# Nanobody changes against a barstar domain-containing protein

The nanobody covers a surface where a strand, neighboring helices and loops bring hydrophobic side chains together with charged ones. The target is a barstar (barnase inhibitor) domain-containing protein from Actinomycetota. All structures and binding effects here are computed, and none comes from an experiment.

Target sequence: MPKKEPKELIVDLRGRPIDTFDDFYDAITEPCGLPDWFGRNPDALRDTLQVGGISEIVDSYDRIVFHIDRRGVFSKNNVDTRAFRAAFAGRQSQLIVHRAE

Starting nanobody sequence: DVQLVESGGGLVQPGGSLRLSCAASGFTISSNLTGWFRQAPGKEREFIGAITSRLGVTFYAISEKGRFTISRDNSKNTLYLQMNSLRPEDTAVYYCAKLLRGLYFPPRNVDYWGQGTLVTVSS

Predicted structure:
């Protein structure tokens, strides 16, 4: 019996010095094939992951799963981090924040 | 003159592990997007994963779900693929590749291919 699994791209950012949102956008540019005009904000990210038409790489997958350490901005719980996480809320693509250790 | 030479392939039992090496010359691995593909009998070459030029970020196609790990040793200009929990369906020729930047990852977006190394998973 054939099984249909979602086509995933897994992007592993653990062990990298990803402390700011800019660090995050820098790190995912190559894996996600982001164009140089990419807006580098949560709305641009959500549009890329959900709507499409921004990156042929991303559009070729059903979802992207990001693994990141709980460090820098990603260890905080404020308006900016909640807005960033909201780009993934209720969607197929995921941000998985791992405890540093 | 760019060259990529894979090694480490062979026959392994199901559940076993194998580490593939890809020695690069003619370019610096840490300055380029490089990765691994495989081609099973009767199938098209399939993207496994890659490692980015700047931060060394690794990324993978889902079919391997944590069984495969890409790494590199910049001092040896060598790319690695660690394969664990091998299954008969992992039988394929494995290729390392220097990838073209920032595009779709089909075989046609590969700048240079290695010659390939055969991995056979059979009891």
């Amino acid at each position: 019996m054939p099984k249909k699994e979602p086509k995933e791209l897994i992007v592993d950012l653990r062990g990298r010095p990803i402390d700011t949102f800019d660090d995050f956008y820098d790190a995912i540019t190559e894996p996600c094939g982001l164009p140089d005009w990419f807006g580098r904000n949560p709305d641009a990210l959500r549009d890329t992951l959900q709507v499409g038409g921004i990156s042929e790489i991303v559009d070729s997958y059903d979802r992207i799963v990001f693994h990141i350490d709980r460090r820098g901005v990603f260890s905080k719980n404020n308006v900016d981090t909640r807005a960033f996480r909201a780009a993934f809320a209720g969607r197929q693509s995921q941000l998985i924040v791992h405890r540093a250790e | 003159d760019v060259q990529l030479v894979e090694s480490g392939g062979g026959l392994v039992q199901p559940g076993g592990s194998l580490r593939l090496s890809c020695a690069a010359s003619g370019f610096t691995i840490s300055s380029n997007l490089t990765g691994w593909f495989r081609q099973a009998p009767g199938k098209e070459r399939e993207f496994i994963g890659a490692i980015t030029s700047r931060l060394g970020v690794t990324f993978y196609a889902i079919s391997e779900k944590g069984r495969f790990t890409i790494s590199r040793d910049n001092s040896k200009n060598t790319l690695y693929l660690q394969m664990n929990s091998l299954r008969p369906e992992d039988t394929a020729v494995y290729y390392c590749a220097k990838l073209l930047r920032g595009l779709y990852f089909p075989p046609r977006n590969v700048d240079y291919w290695g010659q390939g190394t055969l991995v056979t998973v059979s009891s």

Each mutant is compared with the parent sequence, meaning the best design up to that point. CDR1, CDR2 and CDR3 are the nanobody's binding loops.

## F59I

What happens when isoleucine replaces the binder's Phe59 in CDR2?

Result: Predicted binding is about the same, and the parent sequence stays. Phe59 rests against target Leu9, Val11 and Pro31. Isoleucine loses Val11 but keeps the others, which suggests that a smaller hydrophobic side chain is enough in this setting.

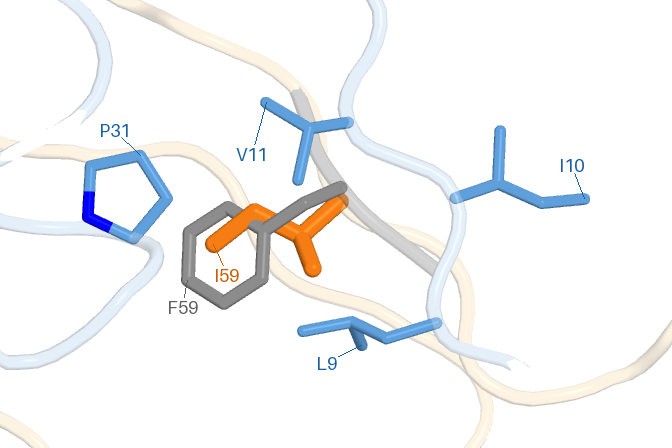
F59I is shown near target Leu9, Val11 and Pro31, with the old side chain gray, the new one orange and target residues blue. Here and below, any dashes link polar atoms that lie close in one sampled model; only those that persist from model to model count as bonds in the text.

## L55N/V57G

How does the binder fare with asparagine for Leu55 and glycine for Val57, both in CDR2?

Result: The modelled interaction gets far weaker. In the parent sequence, Leu55 touches target Ala27 and makes a backbone hydrogen bond to target Arg16, while Val57 meets target Leu13. The mutant cannot be placed reliably. Loss of hydrophobic surface is a plausible cause, though neither change can be blamed alone.

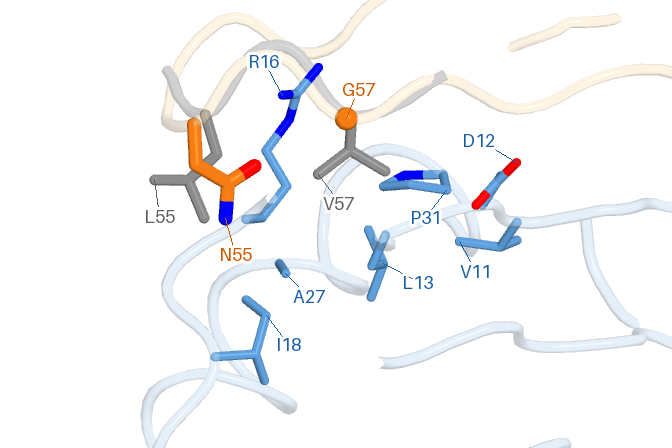
L55N/V57G is shown with target Leu13, Arg16 and Ala27.

## F59W

What does tryptophan do in place of the binder's Phe59?

Result: This is a far poorer predicted binder, with no dependable bound structure. The larger ring system may not fit where phenylalanine meets target Leu9, Val11 and Pro31.

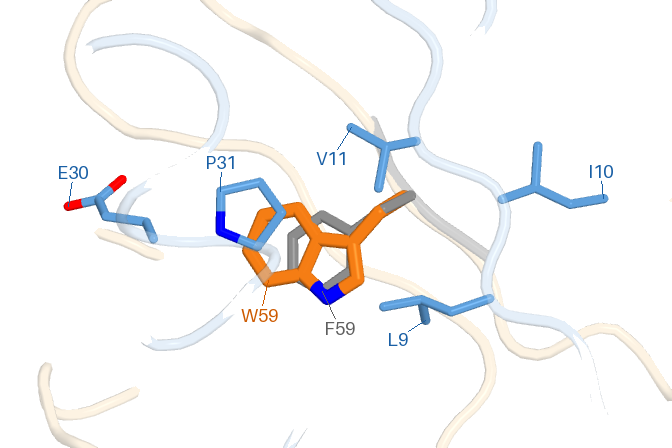
F59W appears beside target Leu9, Val11, Glu30 and Pro31.

## F59R

What if arginine takes that same CDR2 position?

Result: The change is predicted to weaken binding greatly, and the binder's placement becomes uncertain. Arginine would bring a charge into the nonpolar patch of target Leu9, Val11 and Pro31, where shedding its water is probably costly.

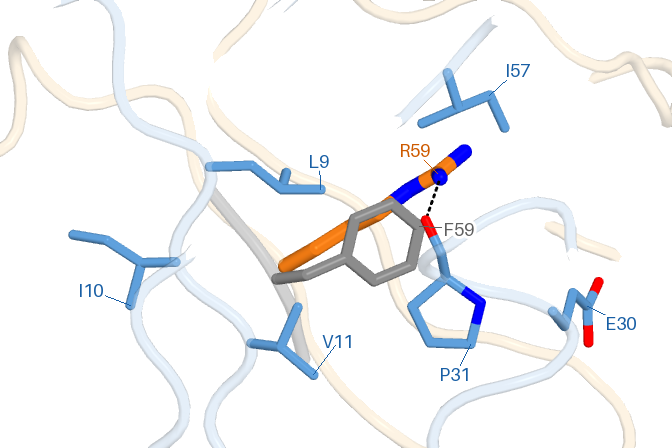
F59R is drawn with target Leu9, Val11, Pro31 and Ile57.

## V57T/L103E

What follows from threonine at Val57 in CDR2 together with glutamate at Leu103 in CDR3?

Result: Predicted binding is much weaker. Val57 lies against target Leu13, and Leu103 grazes target Ile57, but the mutant has no trustworthy position on the target. Both changes put polar groups near hydrophobic partners, so either could be responsible.

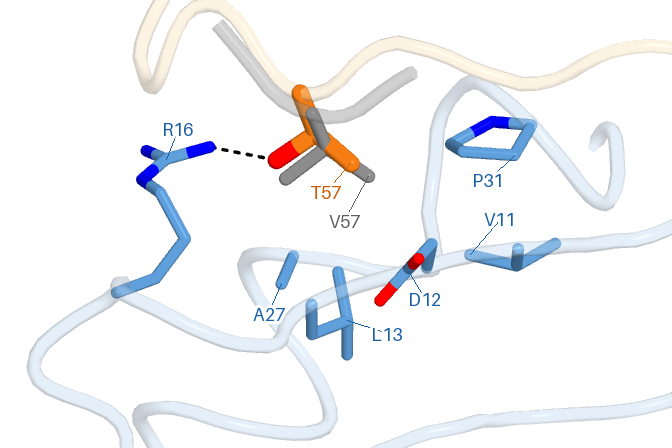
V57T is shown among target Leu13, Arg16, Ala27 and Pro31.

## V57Y

How does tyrosine compare with the binder's Val57?

Result: It makes a much poorer predicted binder. Compact valine sits against target Leu13, whereas tyrosine yields no reliable complex, possibly because its ring needs more room than the site offers.

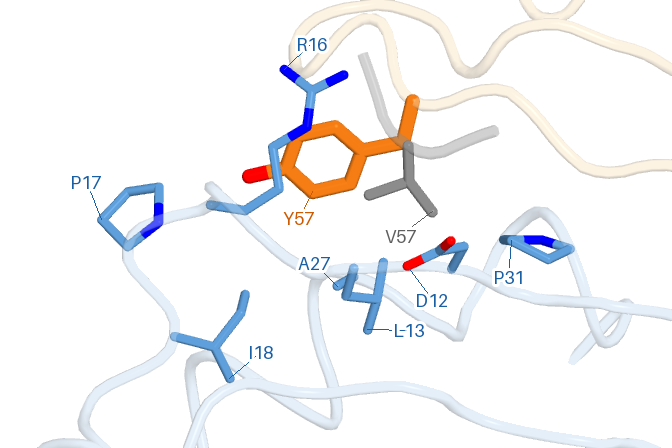
V57Y appears with target Leu13, Arg16, Ile18 and Ala27.

## L55P

What is the effect of proline in place of Leu55 in CDR2?

Result: The modelled interaction is essentially unchanged, so Leu55 stays. Proline only brushes target Arg16 and Ala27, giving up the backbone hydrogen bond to Arg16. Binder Arg101 gains close contact with target Glu30, which may offset that loss.

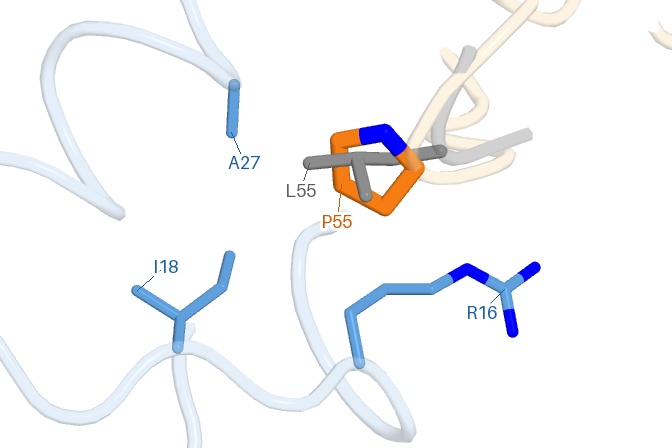
L55P is shown beside target Arg16, Ile18 and Ala27.

## Y104L

What happens when leucine replaces Tyr104 in CDR3?

Result: The change is predicted to strengthen binding and enters the parent sequence. Both side chains make only glancing contact with target Glu56 and Ile57, so the contacts do not explain the gain.

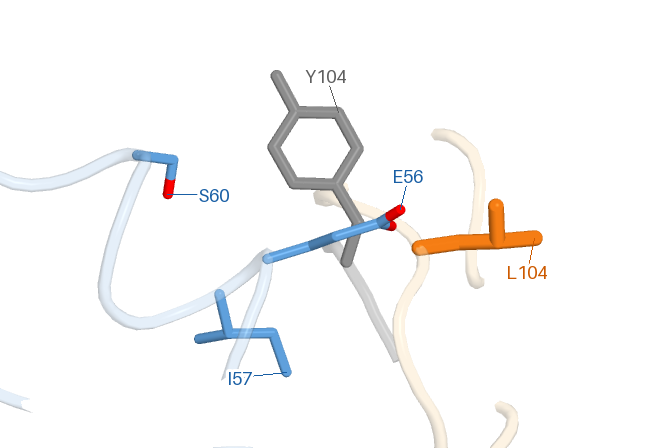
Y104L is drawn with target Glu56, Ile57 and Ser60.

## L55K

What does lysine do in place of the binder's Leu55?

Result: The modelled interaction gets much weaker. In the current parent sequence, Leu55 lies against target Asp26 and Ala27 and hydrogen-bonds through its backbone to target Arg16. Lysine gives no dependable placement despite the nearby acid, suggesting that a nonpolar side chain suits this spot better.

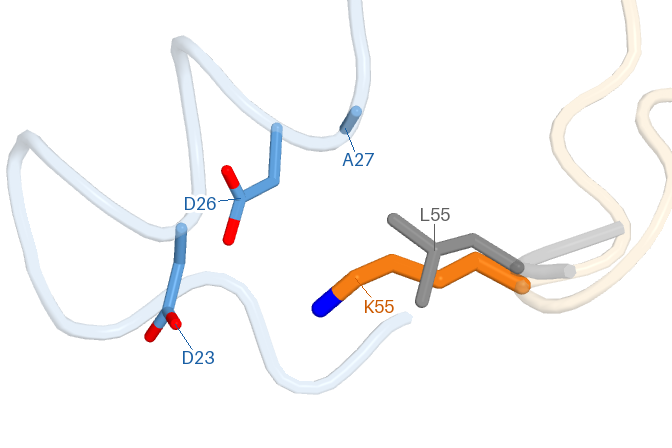
L55K appears near target Asp23, Asp26 and Ala27.

## L33G

What if Leu33 in CDR1 becomes glycine?

Result: The mutant is a poorer predicted binder. Leucine lightly touches target Glu30, while glycine has no consistent partner. New contacts elsewhere, binder Leu103 with target Pro35 and a salt bridge from binder Arg108 to target Glu56, do not compensate. Leucine may help support the binding loops.

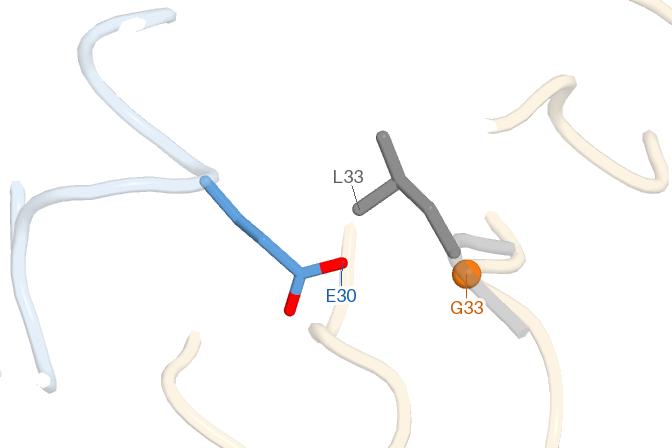
L33G is shown with target Glu30.

## T52S/F105Y

How does the binder fare with serine for Thr52 in CDR2 and tyrosine for Phe105 in CDR3?

Result: The modelled interaction gets stronger, and both changes are carried forward. Ser52 keeps threonine's contact with target Glu30 but loses target Pro31, which binder Val57 now reaches. Tyr105 touches target Ser60, as Phe105 does in the parent sequence. The smaller serine may let CDR2 settle differently, and tyrosine adds a group able to hydrogen-bond, but their contributions cannot be separated.

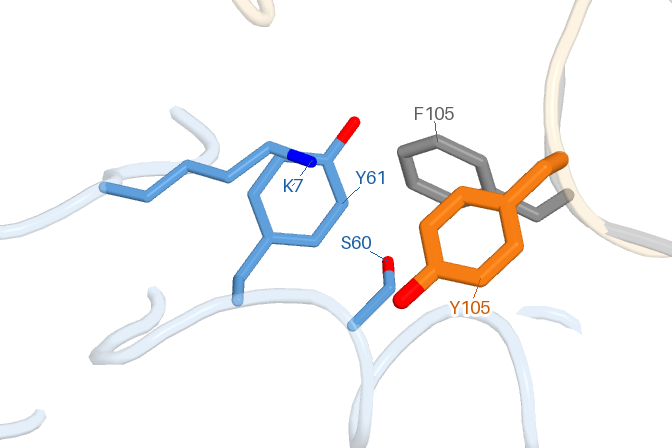
F105Y is drawn with target Lys7, Ser60 and Tyr61.

## V57Y with Ser52, Leu104 and Tyr105

What does tyrosine at binder position 57 do in the updated parent sequence?

Result: It is again predicted to weaken binding greatly. Val57 is now nestled among target Leu13, Arg16, Ala27 and Pro31. The tyrosine mutant cannot be positioned with confidence, consistent with a space too tight for its ring.

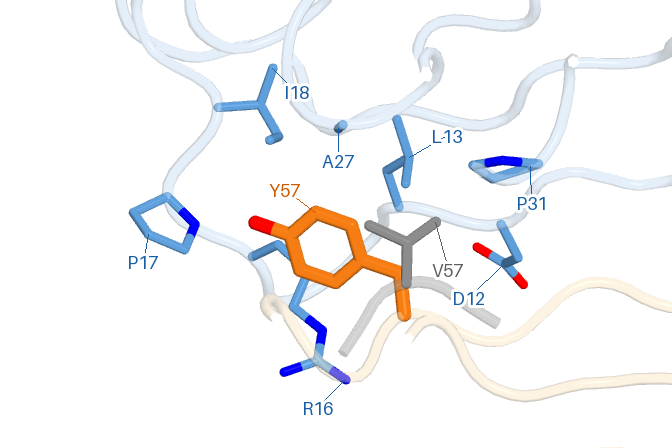
V57Y is shown among target Leu13, Arg16, Ala27 and Pro31.

## F59I with Ser52, Leu104 and Tyr105

What does isoleucine at binder position 59 do in the updated parent sequence?

Result: This time it makes a far poorer predicted binder. Isoleucine keeps target Pro31 but trades Val11 for Leu9. Binder Ser52, Leu55 and Val57 also lose contact with target Glu30, Asp26 and Ala27, respectively. CDR2 seems to depend more on the phenyl ring now, so a change tolerated in one sequence can be costly in another.

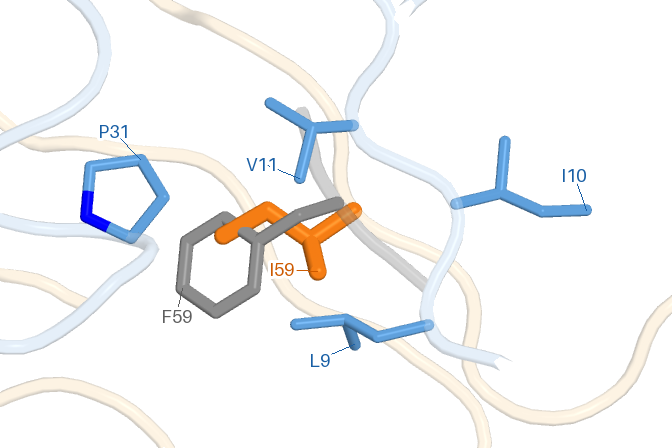
F59I appears beside target Leu9, Val11 and Pro31.

## L103K

What follows when Leu103 in CDR3 becomes lysine?

Result: The mutant is a better predicted binder and becomes the parent sequence. Leucine only skims target Ile57, whereas Lys103 forms a hydrogen bond with it, backbone to backbone. Meanwhile, binder Leu55 loses target Asp26, and Val57 loses target Ala27 and Pro31. The new bond may help, as may a positive charge near this acidic surface.

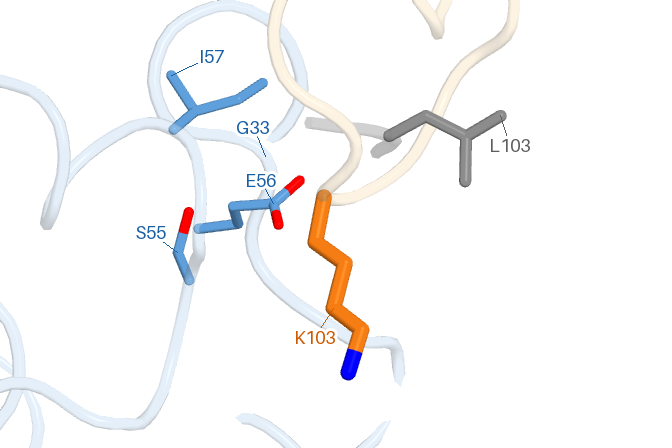
L103K is shown near target Glu56 and Ile57, with the old binder laid onto the new pose.

## F59Y

How does tyrosine compare with the binder's Phe59?

Result: The modelled interaction gets weaker. Tyrosine keeps target Val11 and Pro31 and adds Leu9. Binder Leu104 gains contact with target Ile57, but Lys103 loses its backbone bond to that residue. The added hydroxyl may be poorly accommodated in the nonpolar patch.

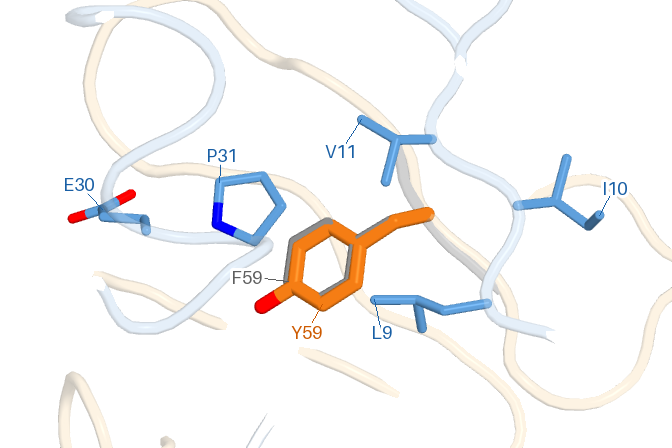
F59Y is drawn with target Leu9, Val11 and Pro31.

## S53K/F59Y

What if that tyrosine is paired with lysine for Ser53, also in CDR2?

Result: The pair is predicted to weaken binding greatly. Lys53 keeps the backbone hydrogen bond to target Glu30 but loses the one made by serine's side chain. Tyr59 again touches target Leu9, Val11 and Pro31, and binder Lys103 again loses its bond, while binder Leu33 gains contact with Glu30. The drop is larger than with F59Y alone, suggesting that serine's hydroxyl serves Glu30 better than a long, charged side chain.

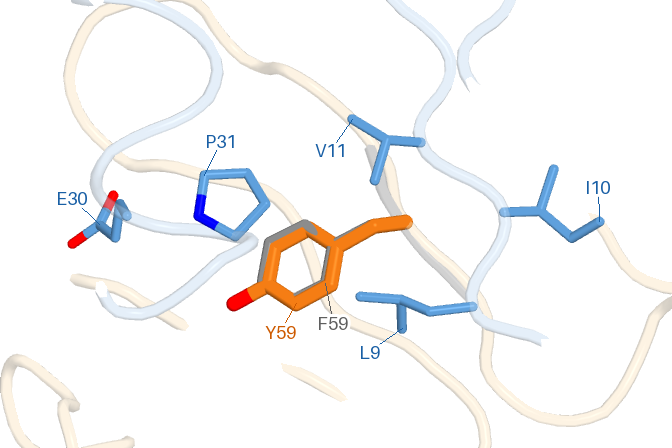
F59Y appears with target Leu9, Val11, Glu30 and Pro31.

## P106K

What is the effect of lysine in place of Pro106 in CDR3?

Result: Predicted binding gets stronger, and the change is kept. Proline has no regular target contact, and lysine lands near target Lys7, a pairing of like charges that does not explain the gain. Elsewhere, binder Leu33 meets target Glu30, Ser52 meets target Pro31, and Tyr105 hydrogen-bonds to the Pro31 backbone, although Lys103 loses its bond to target Ile57. Removing the rigid proline may let CDR3 rearrange.

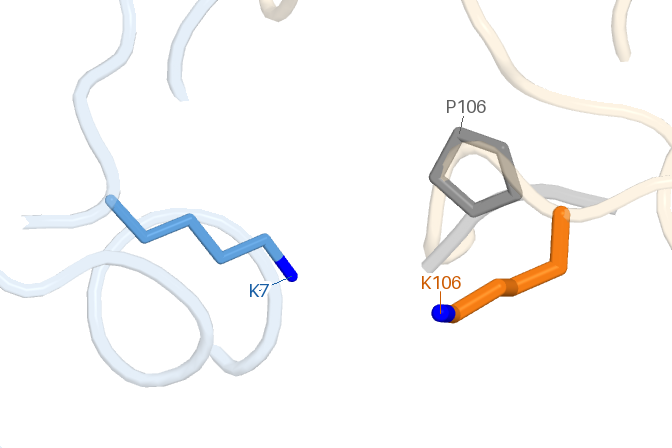
P106K is shown beside target Lys7.

## T52S/L103K/Y104L/F105Y/P106K

The best design overall carries these changes. It is a far better predicted binder than the starting nanobody, and its interface is modelled with confidence.

Final sequence: DVQLVESGGGLVQPGGSLRLSCAASGFTISSNLTGWFRQAPGKEREFIGAISSRLGVTFYAISEKGRFTISRDNSKNTLYLQMNSLRPEDTAVYYCAKLLRGKLYKPRNVDYWGQGTLVTVSS

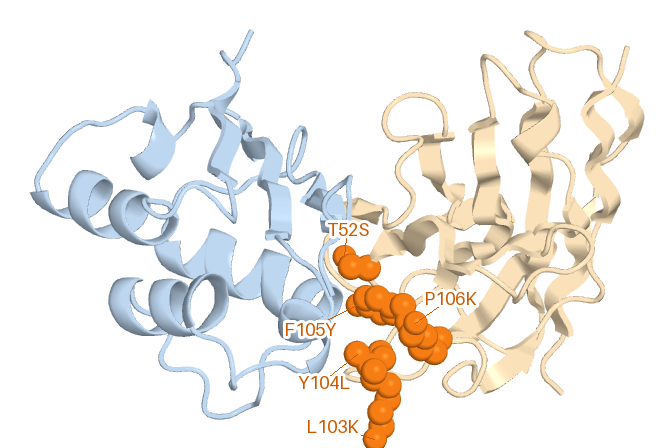
The whole final complex shows the target in pale blue and the binder in pale orange, with side chains that differ from the start as orange spheres.

## What does this target want from a binder?

The predictions favor an interface built around CDR2. Binder Thr58 and framework Tyr60 pair their backbones with target Asp12 and Ile10. Beside them, the preferred side chains are nonpolar and closely sized: phenylalanine at 59 against target Val11 and Pro31, valine at 57 against target Leu13, and leucine at 55 against target Ala27, where proline is also tolerated in the starting sequence.

The target's acidic helix takes polar partners. Its Glu30 receives hydrogen bonds from binder Ser53 and a salt bridge from Arg101, with Leu33 alongside, and its Asp26 pairs with binder Arg54. In CDR3, the predictions favor Lys103, Leu104 against target Glu56 and Ile57, and lysine over proline at 106. Binder Ser52 and Tyr105 are favored as a pair.

The models argue against tryptophan, arginine or tyrosine at binder position 59, tyrosine at 57, lysine at 55, glycine at 33 and probably lysine at 53. They also disfavor the pairs L55N/V57G and V57T/L103E. Isoleucine at 59 is risky, because its predicted effect depends on the rest of the binder.